Interviewer: The starting design is a 66-residue minibinder against a nuclear transport factor 2 family protein from Sphingobacteriaceae.

The target sequence is: MKKFSSLILIALLFAACQNKEAKTADTGSADSTKYPYTIKNAQAWEMNNDSKNALTAMTLIKAFENLDTAGMSKILTDSVWFNLDGYKFKGTKTQFLNEIQTEFAKMSGFKIEMEDMESVINKDKSEEWVSLWYTQVSTTKDGKSDTVRLFNDIKLKDGKVSGLSEYAQHPMKK

The starting binder is: MFEDYDKLSPPSQVLYDYAISDPNPALAAFFEERLRAALAEYDDDASGINYAFGEAYLDYKEAKRQ

Structure prediction before any mutation:
């Protein structure tokens, strides 16, 4: 019970290069720098100038804010994964959204303030991600509110969200 | 270099590389210091490391806008 409430409040916040270019200013084909190490992530990543993925990711977050599981379903791929603060899910979007609906029944609402975004894509377009920074206020039906600052990494596949990792501000354990 | 780089999410590794390679060395140094400071504030598991990165990157973006 407390696990569900905690995970849902935090986990339901899917709801951010010019990477090598910033470093060298040259295109990847012109990078002649001889680094003293082998670079493990040698894929040609770049900042994604197309706004479609950022819009899709934020549309998912807006649907969550509105308690709109039907809207969320339109944005999600059929199979999804979620790595949320202390909770991991992998399965169908229907299974995930059924769990979400149960938690939405306990809520009077959410309010989300979007702080920033980054969108990145690799050169062959096989990996597309959006990073979002935002603050969420969640309010339960008994009127209690909780505020948390969140960082999401959202994976896109074929114009839909296929997965989301969420990191929340935690006080350091003493 | 950053000891916990391999624990960053794929997009966060991209954004880290972007920030550390900023052509303005003062901005890259600012990001590195903010990351070091943020890492000291959170647990050193994957969740804390990725959140700390996110905080430092946001600070870097704000500084870069100025």
């Amino acid at each position: 019970m407390k696990k569900f409430s905690s995970l849902i409040l935090i986990a339901l916040l899917f709801a951010a290069c010019q990477n090598k270019e910033a470093k060298t200013a040259d295109t990847g084909s012109a990078d002649s720098t001889k680094y003293p190490y082998t670079i493990k992530n040698a894929q040609a990543w770049e900042m994604n100038n197309d706004s479609k993925n950022a819009l899709t990711a934020m549309t998912l977050i807006k649907a969550f804010e509105n308690l709109d599981t039907a809207g969320m379903s339109k944005i999600l791929t059929d199979s999804v994964w979620f790595n949320l603060d202390g909770y991991k899910f992998k399965g169908t979007k229907t299974q995930f959204l059924n769990e979400i609906q149960t938690e939405f029944a306990k809520m009077s609402g959410f309010k989300i303030e979007m702080e920033d975004m980054e969108s990145v894509i690799n050169k062959d377009k096989s990996e597309e991600w959006v990073s979002l920074w935002y603050t969420q206020v969640s309010t339960t039906k008994d009127g209690k509110s909780d505020t948390v600052r969140l960082f999401n990494d959202i994976k896109l596949k074929d114009g839909k969200v296929s997965g989301l990792s969420e990191y929340a501000q935690h006080p350091m354990k003493k | 270099m950053f000891e916990d780089y391999d624990k960053l999410s794929p997009p966060s590794q991209v954004l880290y590389d972007y920030a550390i390679s900023d052509p303005n060395p003062a901005l890259a140094a600012f990001f590195e210091e903010r990351l070091r400071a943020a890492l000291a504030e959170y647990d050193d598991d994957a969740s804390g490391i990725n959140y700390a990165f996110g905080e430092a990157y946001l600070d870097y973006k704000e500084a870069k806008r100025q």

How does it sit?

Designer: All structures and outcomes here are computed predictions, not experimental measurements. The binder lays helices 1 and 3 across the target's strands. Helix 1 covers the target's Trp45, Met47, Val120 and Trp129. Helix 3 meets the target's aromatic Trp133, Phe151 and Tyr167, and its acidic Asp116 and Glu118. Each design is compared with the parent sequence, the best one so far.

Interviewer: What does E41F do in helix 2?

Designer: It is expected to hurt. The binder's Glu41 only grazes the target's Met172, and with phenylalanine no reliable binding pose emerges. That faint contact doesn't explain the loss.

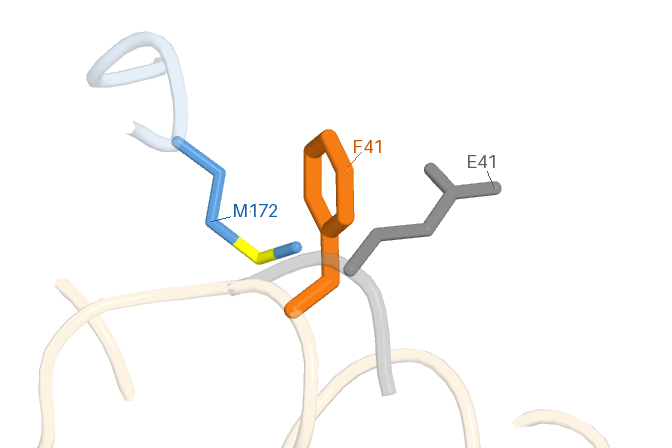
E41F beside the target's Met172, with the old side chain gray, the new one orange and target residues blue. Only one of the repeated predictions is pictured each time, with dashes for its possible hydrogen bonds; some don't hold up in repeat predictions, and the text doesn't count them.

Interviewer: And P11H, in helix 1?

Designer: Predicted affinity decreases sharply. The binder's Pro11 nestles against the target's Trp129 and Asp153. The histidine variant can't be placed with confidence, perhaps because this spot suits proline's compact, rigid ring.

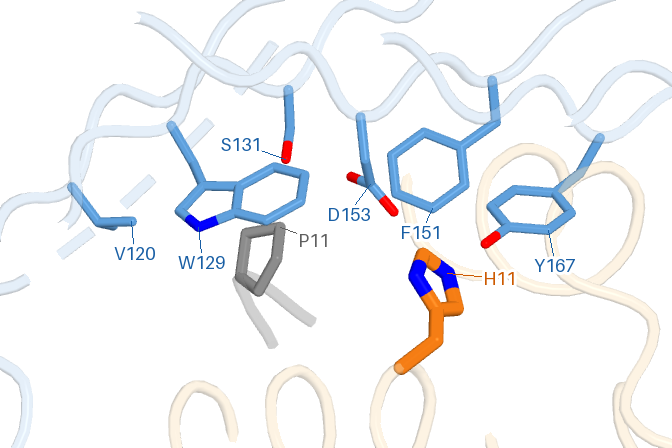
P11H among target residues including Trp129 and Asp153.

Interviewer: How does K61N fare in helix 3?

Designer: It is strongly disfavored by the calculation. The binder's Lys61 forms salt bridges with the target's Asp116 and Glu118 and hydrogen-bonds to the backbone of its Met117. Asparagine, short and neutral, probably can't replace that, and the pose becomes uncertain.

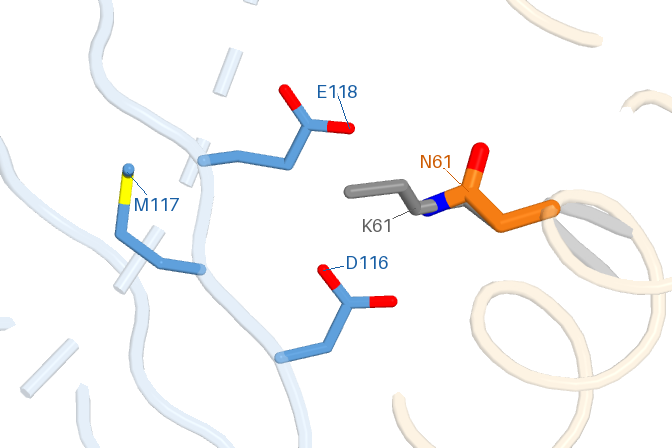
K61N with the target's Asp116, Met117 and Glu118.

Interviewer: What about Y18V, in helix 1?

Designer: The modelled interface deteriorates badly. The binder's Tyr18 rests on the target's Met47, and aromatic rings pair well with methionine. Valine likely falls short of it, and no dependable complex results.

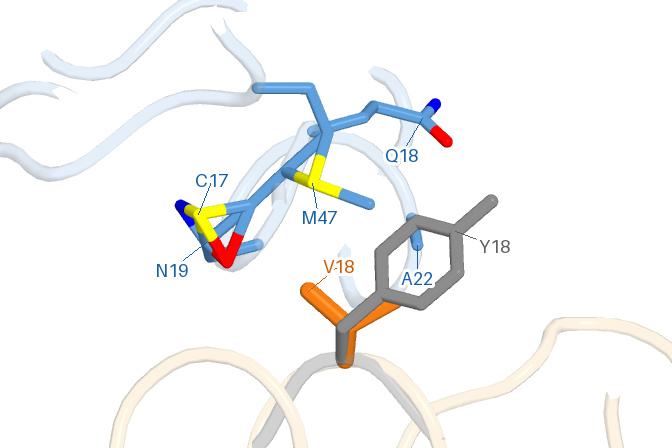
Y18V with target residues including Met47.

Interviewer: What comes of N50R, in helix 3?

Designer: It is predicted to diminish binding greatly. The binder's Asn50 lies against the target's Tyr167. Arginine leaves the placement unresolved, possibly because a long, charged side chain is hard to accommodate there.

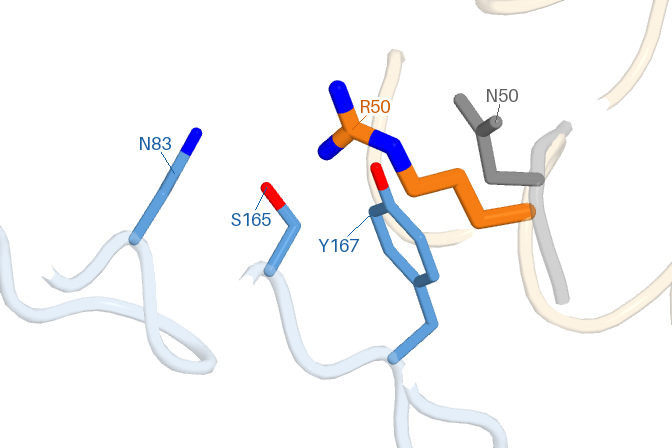
N50R with the target's Asn83, Ser165 and Tyr167.

Interviewer: And S47L, a turn earlier?

Designer: That is expected to hurt a great deal. The binder's Ser47 brushes the target's Asp85 and Tyr167, while leucine gives no trustworthy pose. A larger, greasy group may sit poorly beside the aspartate.

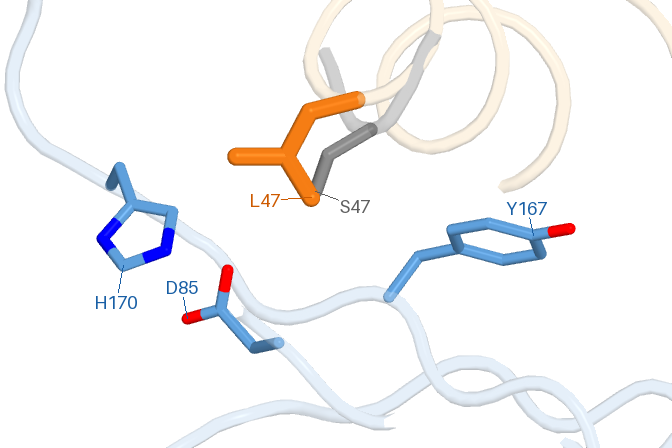
S47L with the target's Asp85, Tyr167 and His170.

Interviewer: What if P11Y, Y57N and L58N come together?

Designer: Predicted affinity decreases steeply, and the docking is uncertain. Besides replacing the helix 1 proline, this removes the binder's Tyr57 and Leu58 from helix 3. Both lean on the target's Trp133; the tyrosine also hydrogen-bonds to its Glu118, and the leucine touches its Asp116. Asparagines would offer less nonpolar surface, but the blame can't be divided among the substitutions.

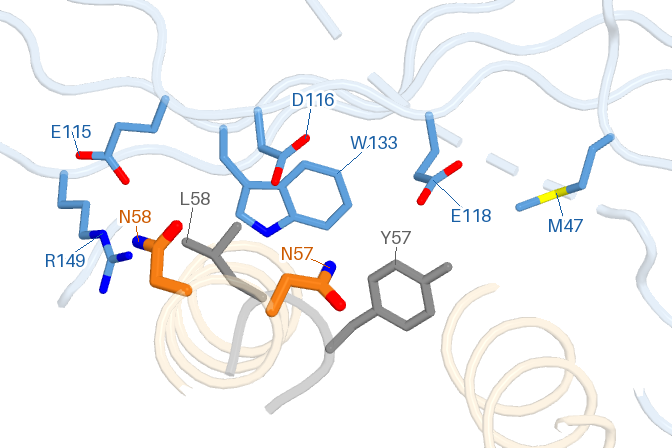
Y57N and L58N with target residues including Asp116, Glu118 and Trp133.

Interviewer: How about V14Y, in helix 1?

Designer: The calculation disfavors it heavily. The binder's Val14 fits against the target's Trp45 and Val120. Tyrosine may be too bulky for that hydrophobic patch, and yields no clear pose.

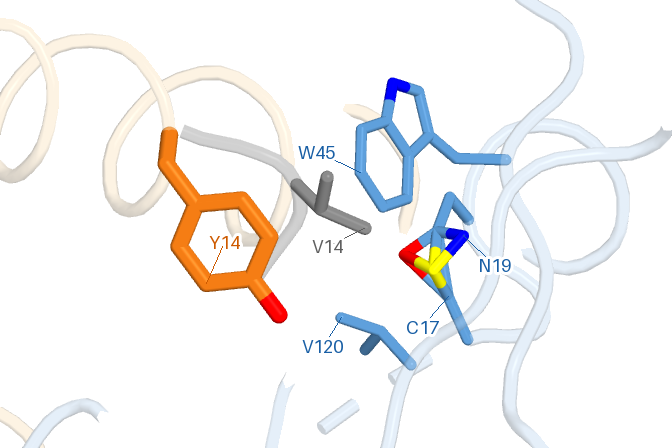
V14Y with target residues including Trp45 and Val120.

Interviewer: And V14I?

Designer: It is predicted to diminish binding, though less severely. Isoleucine keeps valine's branched, nonpolar character, yet its placement is unreliable too. Room beside the target's Trp45 and Val120 seems tight.

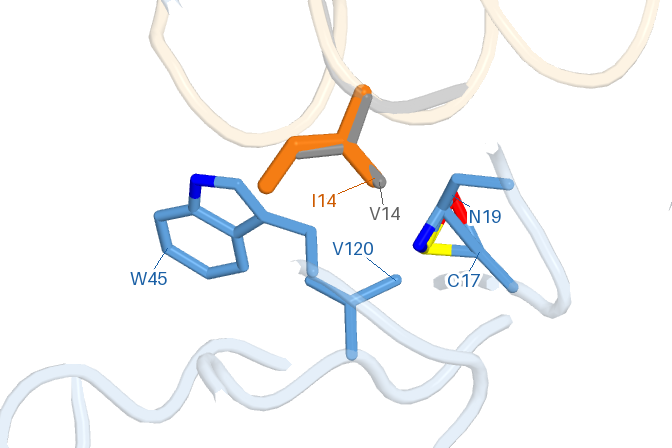
V14I with the target's Trp45, Val120 and other nearby residues.

Interviewer: What does V14E do?

Designer: The modelled interface deteriorates sharply, with no settled pose. Glutamate would bring a charge to the same nonpolar patch. Together, these variants suggest that the position needs something both small and hydrophobic.

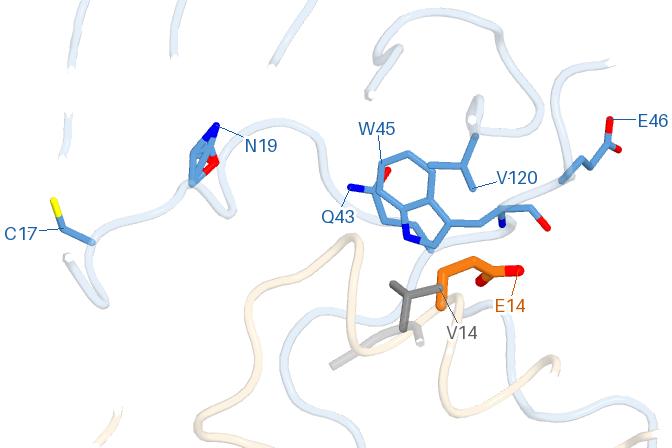
V14E with target residues including Trp45, Glu46 and Val120.

Interviewer: What about E62D, in helix 3?

Designer: Predicted affinity increases greatly, and E62D enters the parent sequence. Neither Glu62 nor Asp62 of the binder keeps a consistent contact with the target. The side chain shortens and retains its charge, but the contacts don't explain the gain.

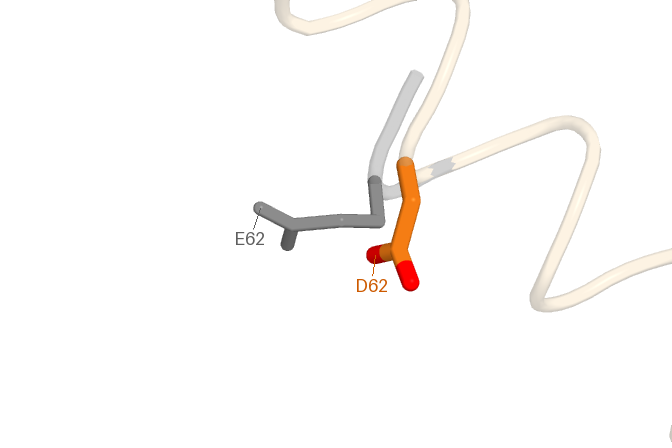
E62D, with no target residue near enough to draw.

Interviewer: How does Y51Q fare in that helix?

Designer: It is expected to hurt badly. In the parent sequence, Tyr51 spreads over the target's Phe151, Tyr167, Ala168 and Gln169. Glutamine makes no lasting contact and the binder sits differently, so the ring probably anchors the arrangement.

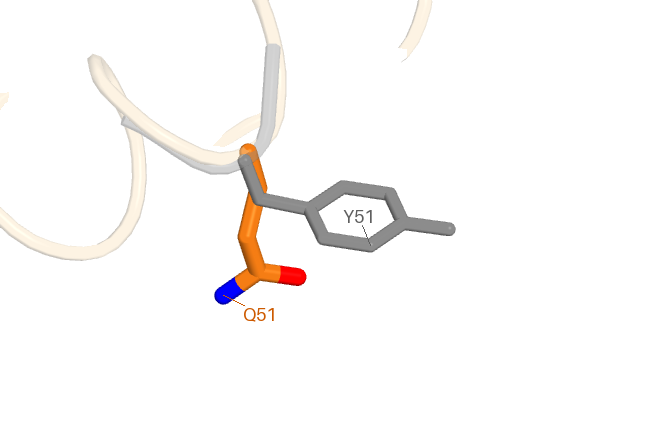
Y51Q, with no target residue within drawing range.

Interviewer: And K61H?

Designer: It is strongly disfavored by the calculation, and no firm pose emerges. Histidine is shorter than lysine and mostly neutral. Like asparagine, it presumably can't bridge the target's Asp116 and Glu118.

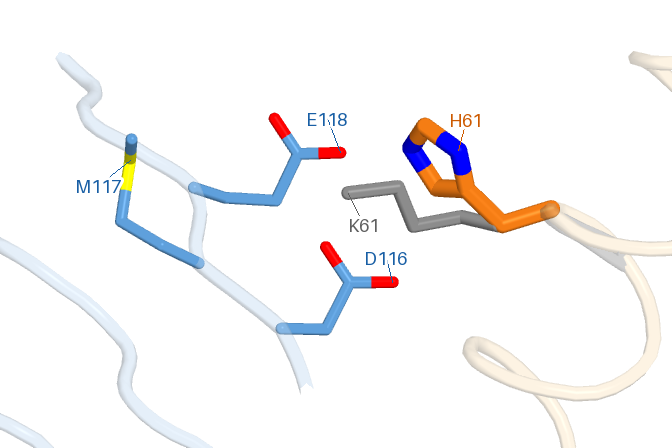
K61H with the target's Asp116, Met117 and Glu118.

Interviewer: What comes of F53Y, also in helix 3?

Designer: Predicted affinity decreases sharply. The binder's Phe53 presses against the target's Phe151, whereas tyrosine holds no stable contact and the pose changes. The added hydroxyl may be costly to bury, or may simply not fit.

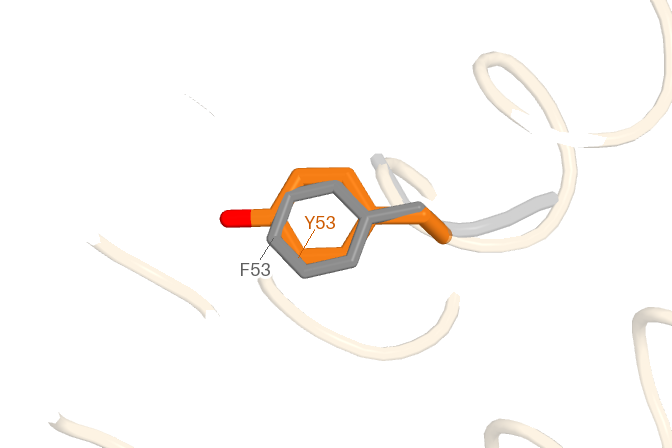
F53Y, with no target residue close enough to show.

Interviewer: And K64R, near that helix's end?

Designer: The modelled interface improves, so K64R joins E62D in the parent sequence. The binder's Lys64 has no persistent target contact, while Arg64 just reaches the target's Glu118. Its broad, positive tip may suit that acidic patch, though so light a touch is thin evidence.

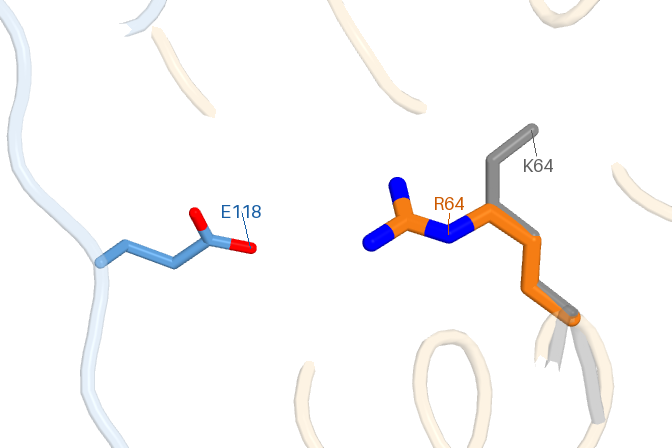
K64R with the target's Glu118.

Interviewer: What does D45S do, in the loop before helix 3?

Designer: It is predicted to diminish binding greatly. The binder's Asp45 has no regular partner on the target, yet the serine variant can't be positioned reliably. The contacts offer no explanation.

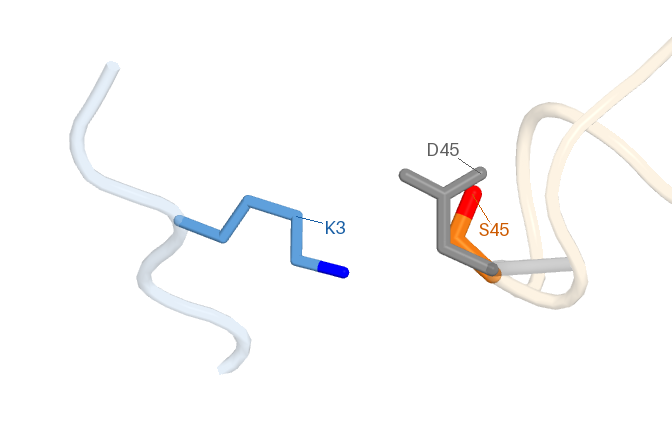
D45S with the target's Lys3.

Interviewer: How about P11A?

Designer: The calculation disfavors it heavily, leaving the pose in doubt. Small alanine suffers as larger histidine does, so size alone seems insufficient. Proline's fit against the target's Trp129 and Asp153, or its backbone rigidity, probably matters.

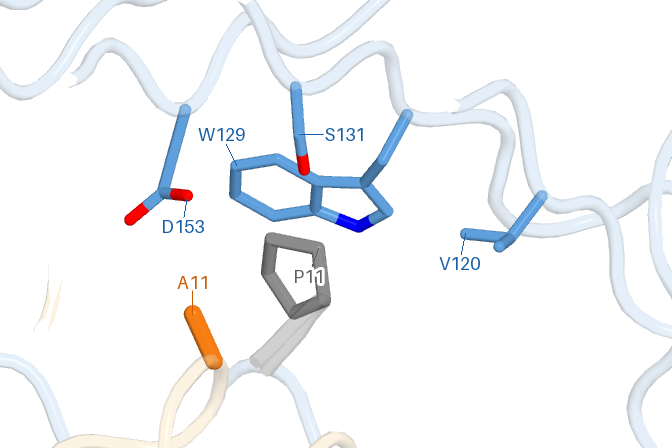
P11A with the target's Val120, Trp129, Ser131 and Asp153.

Interviewer: What if I20L in helix 1 comes with D44S and D45S in the loop?

Designer: The combination is predicted to boost binding, and all three are kept. Binder positions 20 and 44 make no sustained target contact before or after, while Ser45 now skims the target's His170. Nearby, the binder's Asp43 gains packing and a backbone-to-backbone hydrogen bond with that histidine, and the binder's Ser47 gains a hydrogen bond to the target's Asp85. The loop may settle differently. D45S alone is strongly disfavored, so context matters and no single substitution earns the credit.

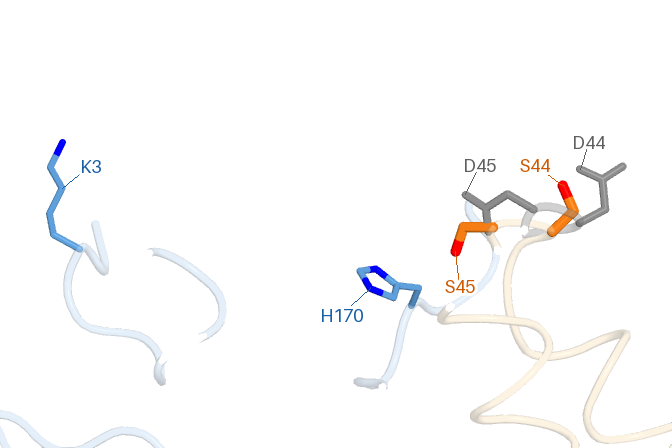
D44S and D45S with the target's Lys3 and His170.

Interviewer: Which design is best overall?

Designer: The one carrying I20L, D44S, D45S, E62D and K64R, which the calculation favors far above the start.

Its sequence is: MFEDYDKLSPPSQVLYDYALSDPNPALAAFFEERLRAALAEYDSSASGINYAFGEAYLDYKDARRQ

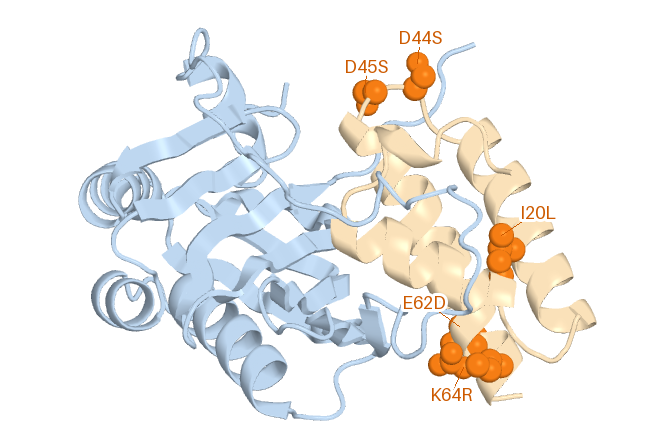
The whole final complex, with the target pale blue, the binder pale orange and side chains that differ from the start as orange spheres.

Interviewer: What does this target want from a binder?

Designer: The predictions favor keeping the central contacts. On binder helix 1, that means rigid Pro11 against the target's Trp129, small, nonpolar Val14 against its Trp45 and Val120, and aromatic Tyr18 on its Met47.

On binder helix 3, they favor compact, polar Ser47 and Asn50 beside the target's Tyr167, and the rings of Tyr51 and Phe53 around its Phe151. The binder's Tyr57 and Leu58 cover the target's Trp133, though neither is tested alone. The target's Asp116 and Glu118 call for a long, positive side chain at binder position 61, backed by the binder's Arg65.

The predicted gains come from the binder's periphery: Asp62, Arg64, and Leu20 together with the loop serines. In the best design, the binder's Glu41 and Asp43 also make backbone hydrogen bonds to the target's Met172 and His170, respectively. The predictions argue against adding bulk or charge at snug sites, removing contacting rings or neutralizing the binder's Lys61, and even substitutions as mild as V14I and F53Y are expected to hurt.